Q: A phenylalanine, one of an adjacent pair on a helix, stands out at this site on the SCP2 domain-containing protein from Anaerolinea.

The target sequence is: MQVQSEKFWRVEEIMQEPEKNQITQILLQAFQPEKAGGIKAVIQVELSGMNGGNYYLRIENGHLEGGEGRVEKPHLTLVSDMQTLMDILQKKSDPMNAFFQGRLQVKGDMGLAMKLIQVFKNPWS

The starting minibinder, 94 residues long, is: MEELLEEIEGFSEEDRKIVERALKRLKDKIKNAKDPDEARAAKDIYEAARLFLKLYKEFNSPDPDEEELEELYREADEANEKYWESLRRFEERQ

Backbone model:
Amino acid sequence: MQVQSEKFWRVEEIMQEPEKNQITQILLQAFQPEKAGGIKAVIQVELSGMNGGNYYLRIENGHLEGGEGRVEKPHLTLVSDMQTLMDILQKKSDPMNAFFQGRLQVKGDMGLAMKLIQVFKNPWS
Amino acid sequence: MEELLEEIEGFSEEDRKIVERALKRLKDKIKNAKDPDEARAAKDIYEAARLFLKLYKEFNSPDPDEEELEELYREADEANEKYWESLRRFEERQ
Repeated sequence: MQVQSEKFWRVEEIMQEPEKNQITQILLQAFQPEKAGGIKAVIQVELSGMNGGNYYLRIENGHLEGGEGRVEKPHLTLVSDMQTLMDILQKKSDPMNAFFQGRLQVKGDMGLAMKLIQVFKNPWS
Repeated sequence: MEELLEEIEGFSEEDRKIVERALKRLKDKIKNAKDPDEARAAKDIYEAARLFLKLYKEFNSPDPDEEELEELYREADEANEKYWESLRRFEERQ
């Protein structure tokens, strides 16, 4: 079950569960402003499992802001465990595949969810 | 299952294989469910997945029909809510 990749973080950095600020920074690194045109939304990200947590993303005018915590009325809520999120960002798992397998759950604006598939890329490539 | 294969006709071979494997897994979960609430949740996930694929296809078409996209968003949102409700009901009994 060992994944080897020279383009990813060192094992020490990856095996230490990302801190809450690291999750936000990873998502900021993955964000593609040129593909976020027309999006004005607040997304709740709920990560289950060990060292999971709640994070929010706010997209507007090609800018992404993120932080720790819950928002009251997000346009979209994404629920997954930490490993699934990392697999999706690393392109080890397609977000549509994760959704079909129930590893990624989506609540709210499905149109926004569809657009987000194209907005985030592998932050380590 | 066959109708969903039509929805992915324009996908790359790799994407088609991913979707087909996922749909087979969902179908197996429905067939092998030991609990009626589990089977219902799996069926609701399958319906949400079907609508998600239709939405994905229209969203990525060369000239998307905005009116059809809005209808698909509404249908997909409703199916997704139904899936979440069915899953919650199953988990409450555990």

What evidence is there to go on?

A: The structures and binding effects are all computational predictions, with no experimental measurements behind them.

Q: How does Leu53Glu, in the binder's third helix, affect the favourability of binding?

A: It is predicted to go down. A hydrophobic side chain becomes an acid, but neither version has a reliable pose on the target, so no contact explains the loss.

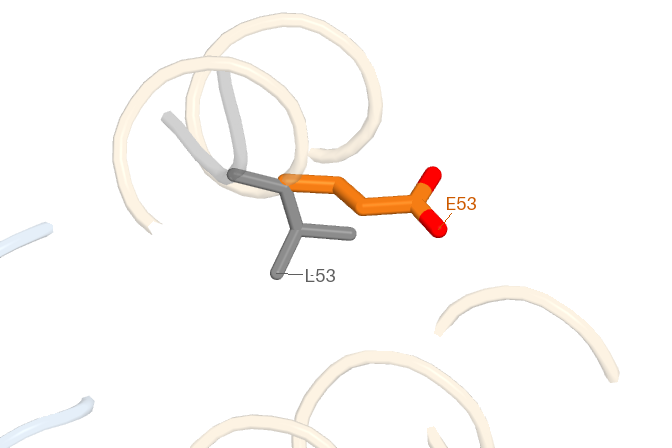
Leu53Glu, with the old binder laid onto the new pose, has no target residue near enough to draw; close-ups show the old side chain gray, the new one orange and target residues blue. Only one of the repeated predictions is pictured each time, with dashes for its possible hydrogen bonds; some don't hold up in repeat predictions, and the text doesn't count them.

Q: Does Asp77Glu, in the fourth helix, gain or lose affinity?

A: Neither, by prediction. The mutation keeps the charge and adds a methylene group, and the pose stays uncertain.

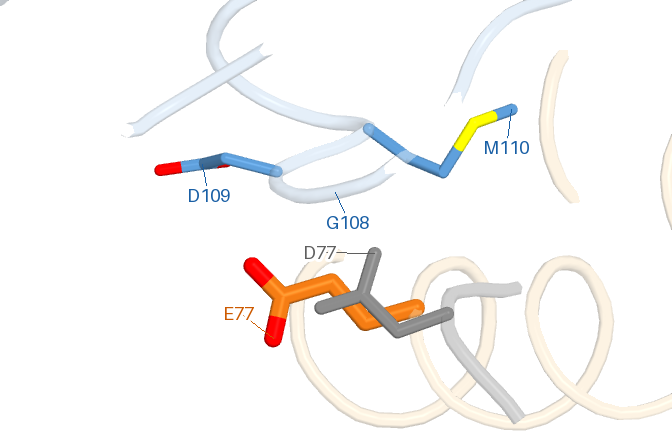
Asp77Glu with target Gly108, Asp109 and Met110.

Q: True or false: Asn80Lys, in the same helix, strengthens binding.

A: False; modelled binding gets weaker. A short, neutral amide gives way to a long, positive side chain, with no dependable contacts to compare.

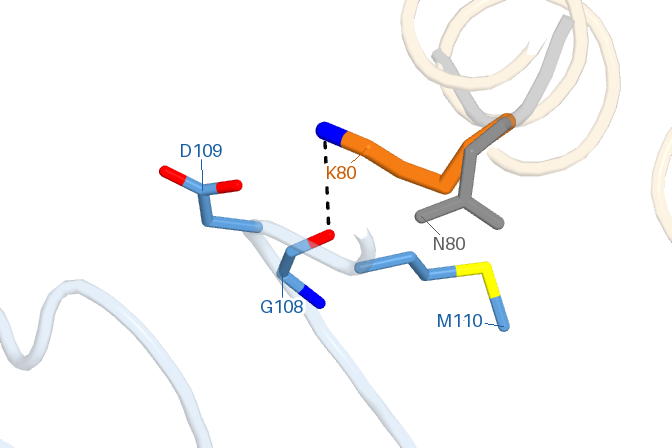
Asn80Lys, old binder overlaid on the new pose, with target Gly108, Asp109 and Met110.

Q: Does Tyr56Asn, in the third helix, make a weaker binder?

A: Yes, it is expected to. Losing the aromatic ring may cost packing, though the binder's placement is too uncertain to say where.

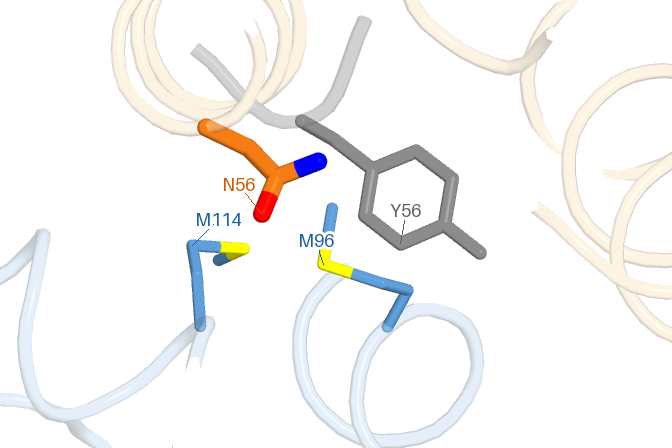
Tyr56Asn with target Met96 and Met114.

Q: What does Phe59Glu, a turn further along, do to the favourability of binding?

A: It falls in the prediction. A nonpolar ring becomes a carboxylate, again without a settled pose.

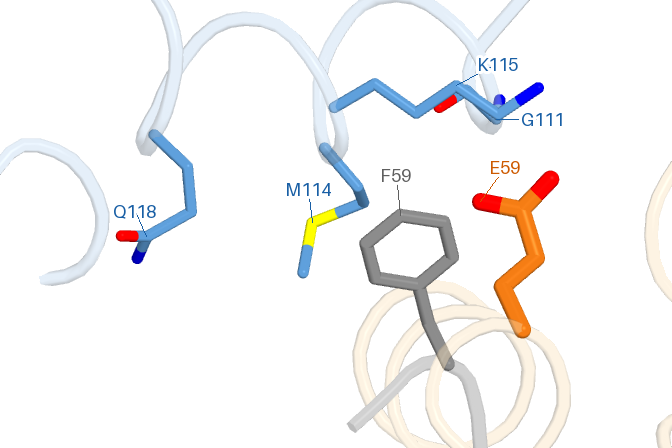
Phe59Glu with target Gly111, Met114, Lys115 and Gln118.

Q: Is affinity gained or lost with Phe52His, also in the third helix?

A: Predicted affinity is lost. Histidine keeps a ring but is smaller and more polar; with the interface unresolved, either difference could matter.

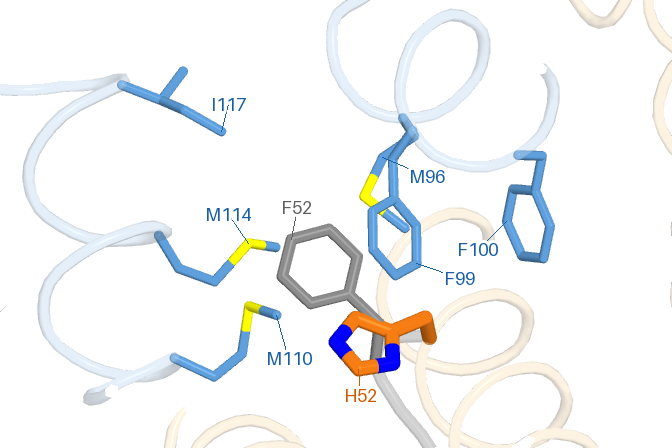
Phe52His with target residues including Met96, Phe99, Phe100 and Met110.

Q: True or false: Tyr73Glu, in the fourth helix, strengthens binding.

A: False; computed binding is essentially unchanged. The ring seems dispensable, though there is no trustworthy pose to show why.

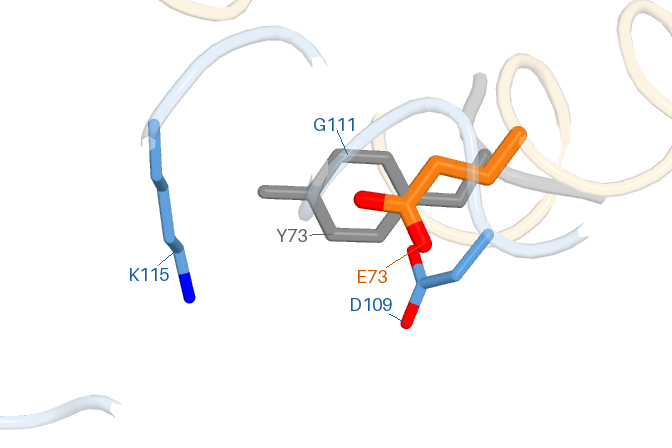
Tyr73Glu with target Asp109, Gly111 and Lys115.

Q: Back in the third helix, does Phe59Val weaken the binder?

A: Yes, it is predicted to be weaker. Contacts remain uncertain, but since valine and glutamate both lose, the position may need size as well as hydrophobicity.

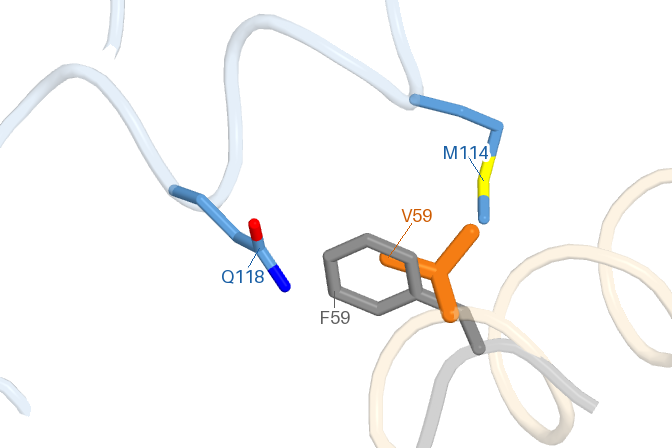
Phe59Val, old binder overlaid on the new pose, with target Met114 and Gln118.

Q: How does the favourability of binding respond to Leu55Lys, in that helix?

A: It drops in the model. Burying lysine's charge would be costly, but without a firm pose that is only a guess.

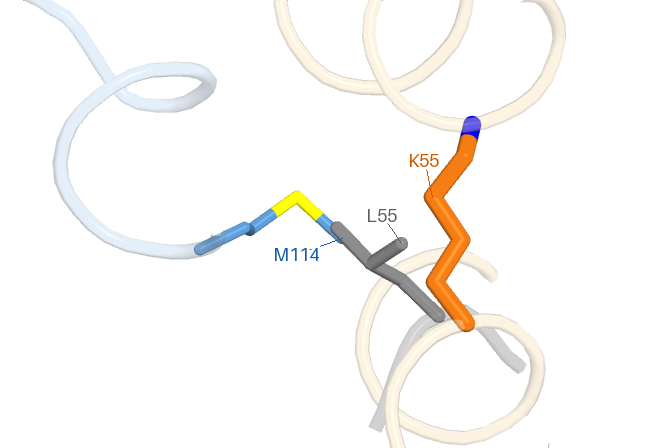
Leu55Lys, old binder overlaid on the new pose, with target Met114.

Q: Does Phe52Tyr gain or lose affinity?

A: It is predicted to lose affinity. Only a hydroxyl is added, and no reliable contacts explain the effect. Taken with histidine, it suggests that this position tolerates polarity poorly.

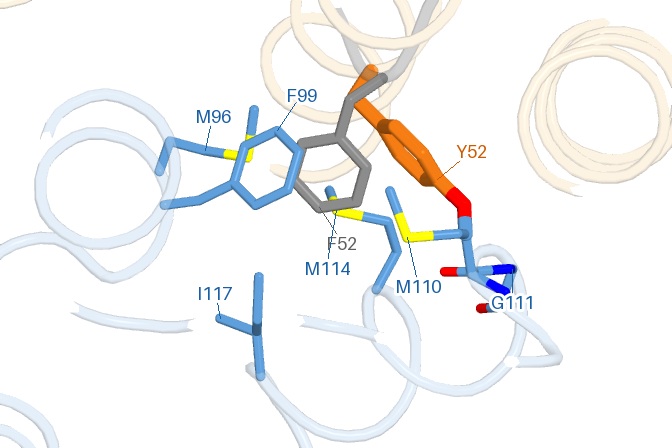
Phe52Tyr with target residues including Met96, Phe99, Met110 and Met114.

Q: True or false: Tyr83Arg, in the fourth helix, improves binding.

A: False; predicted binding stays about level. Exchanging an aromatic ring for a positive charge leaves the pose undetermined.

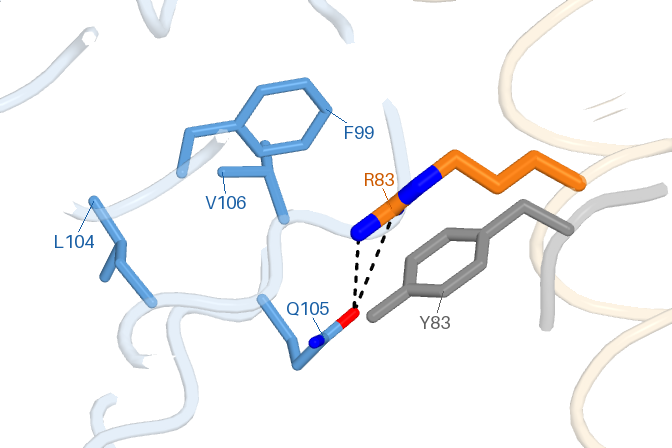
Tyr83Arg with target Phe99, Leu104, Gln105 and Val106.

Q: Is the binder weaker with Asp77Ile?

A: Yes, as modelled. Glutamate is tolerated here and branched, nonpolar isoleucine is not, which hints at a preference for polarity, though the contacts are unclear. The starting sequence is still the working design.

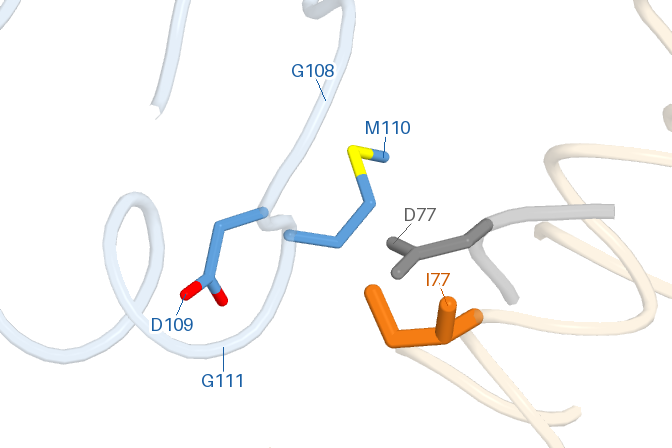
Asp77Ile with target Gly108, Asp109, Met110 and Gly111.

Q: How is the favourability of binding affected by Tyr73Ser?

A: It is predicted to go up. A credible pose appears, with binder Ser73 hydrogen-bonding to the backbone of target Gly111. Glycine leaves its backbone accessible, and a short serine may allow a closer approach than tyrosine or glutamate does. This becomes the working design.

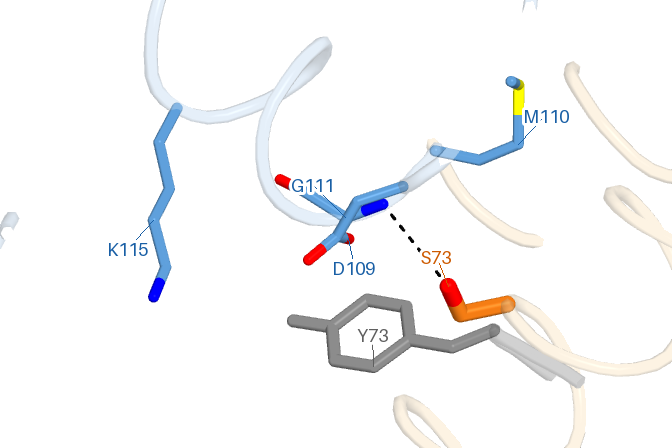
Tyr73Ser with target Asp109, Met110, Gly111 and Lys115.

Q: Relative to that design, does Ile45Arg, in the third helix, gain or lose affinity?

A: It gains a great deal of predicted affinity. Isoleucine rests against target Phe99; arginine keeps that packing and adds a hydrogen bond to the same residue's backbone. Its long aliphatic stem and hydrogen-donating tip probably let it do both jobs. Arg45 joins Ser73 in the working design.

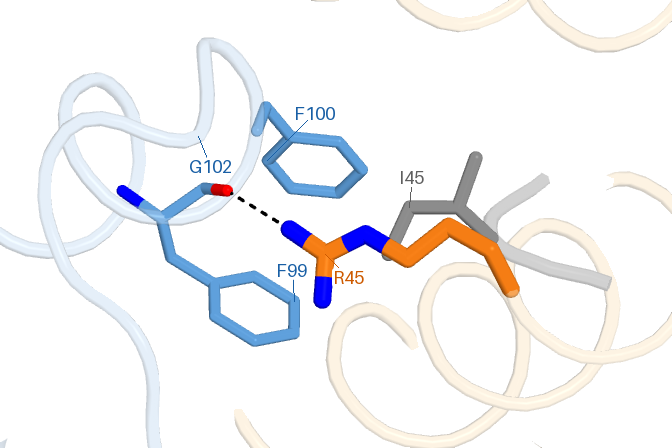
Ile45Arg with target Phe99, Phe100 and Gly102.

Q: True or false: Leu23Phe, in the second helix, strengthens binding.

A: False; computed binding weakens. Both side chains lie against target Phe100, so the contacts do not explain the difference. The larger ring may crowd the space, and Leu23 stays.

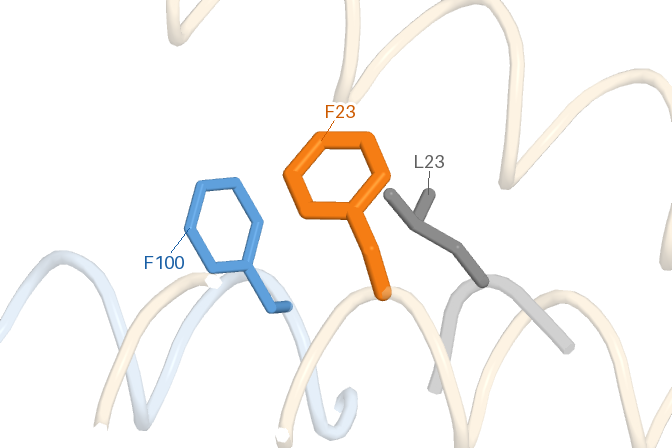
Leu23Phe with target Phe100.

Q: Does Ala48Phe, in the third helix, make a weaker binder?

A: No, it is predicted to be far stronger. Alanine makes no lasting contact with the target, whereas phenylalanine reaches target Phe99, Val106 and Met110, plausibly filling a hydrophobic gap.

Other contacts shift too. Binder Ala49 now meets target Phe99, binder Phe52 meets target Val106, and binder Asn80 hydrogen-bonds to the backbone of target Gly108. The bond from Ser73 to target Gly111 is lost. Phe48 is carried forward with Arg45 and Ser73.

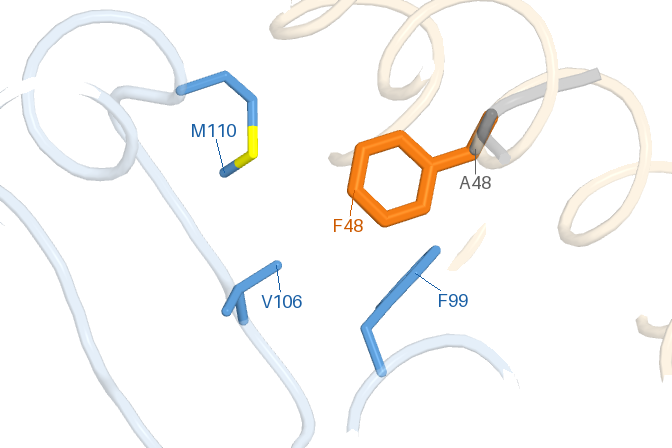
Ala48Phe with target Phe99, Val106 and Met110.

Q: What happens to the favourability of binding with Lys43Ala, in the same helix?

A: It is essentially unaffected in the prediction. Neither side chain steadily touches the target. Binder Phe52 loses its contact with target Val106 in this trial, at no evident cost, and the working design keeps Lys43.

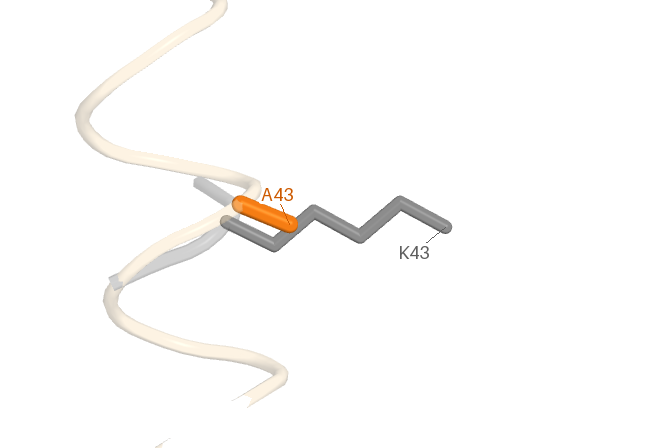
Lys43Ala, with no target residue near enough to draw.

Q: Which design comes out best overall?

A: The one carrying Ile45Arg/Ala48Phe/Tyr73Ser. It is predicted to bind far better than the start, with a confidently modelled interface.

Its sequence is: MEELLEEIEGFSEEDRKIVERALKRLKDKIKNAKDPDEARAAKDRYEFARLFLKLYKEFNSPDPDEEELEELSREADEANEKYWESLRRFEERQ

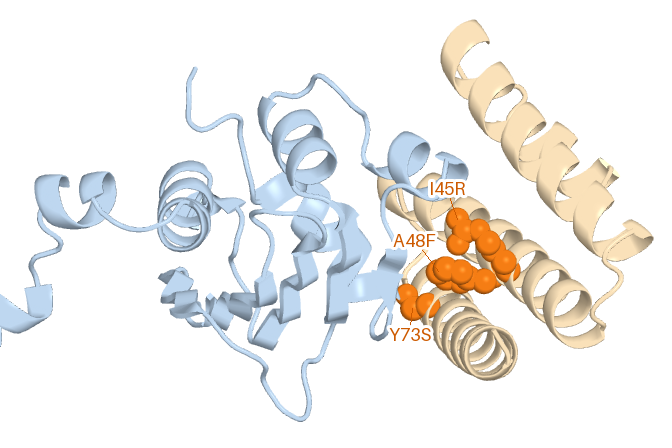
The whole final complex, target pale blue and binder pale orange, with the side chains changed by Ile45Arg/Ala48Phe/Tyr73Ser as orange spheres.

Q: What does this target want from a binder?

A: The predictions favour large hydrophobic side chains along the third helix, facing a target patch rich in phenylalanine and methionine. Binder Phe48 and Phe52 both cover target Phe99, Val106 and Met110, and Phe52 also reaches Met96 and Met114. Binder Leu55, Tyr56 and Phe59 gather around target Met114, whose flexible side chain can mould itself to rings. Target Phe100 is met by binder Val19, Ala22, Ala49 and Leu53.

They also favour side chains that hydrogen-bond to the target's backbone: binder Arg45 to target Phe99, Asp77 to Met110, Asn80 to Val106 and Gly108, and Trp84 to Val106. Trp84 also lies along that target strand. Asp77 sits near the like charge of target Asp109, yet isoleucine does worse there, perhaps because its side chain cannot hydrogen-bond. At binder position 73, small serine is preferred, although its bond does not persist in the final model.

The predictions argue against added polarity at binder position 52, charge at 53 or 55, loss of the rings at 56 or 59, lysine at 80 and phenylalanine at 23. Apart from the last, those warnings come from designs with uncertain poses, so linking them to the final contacts is an inference.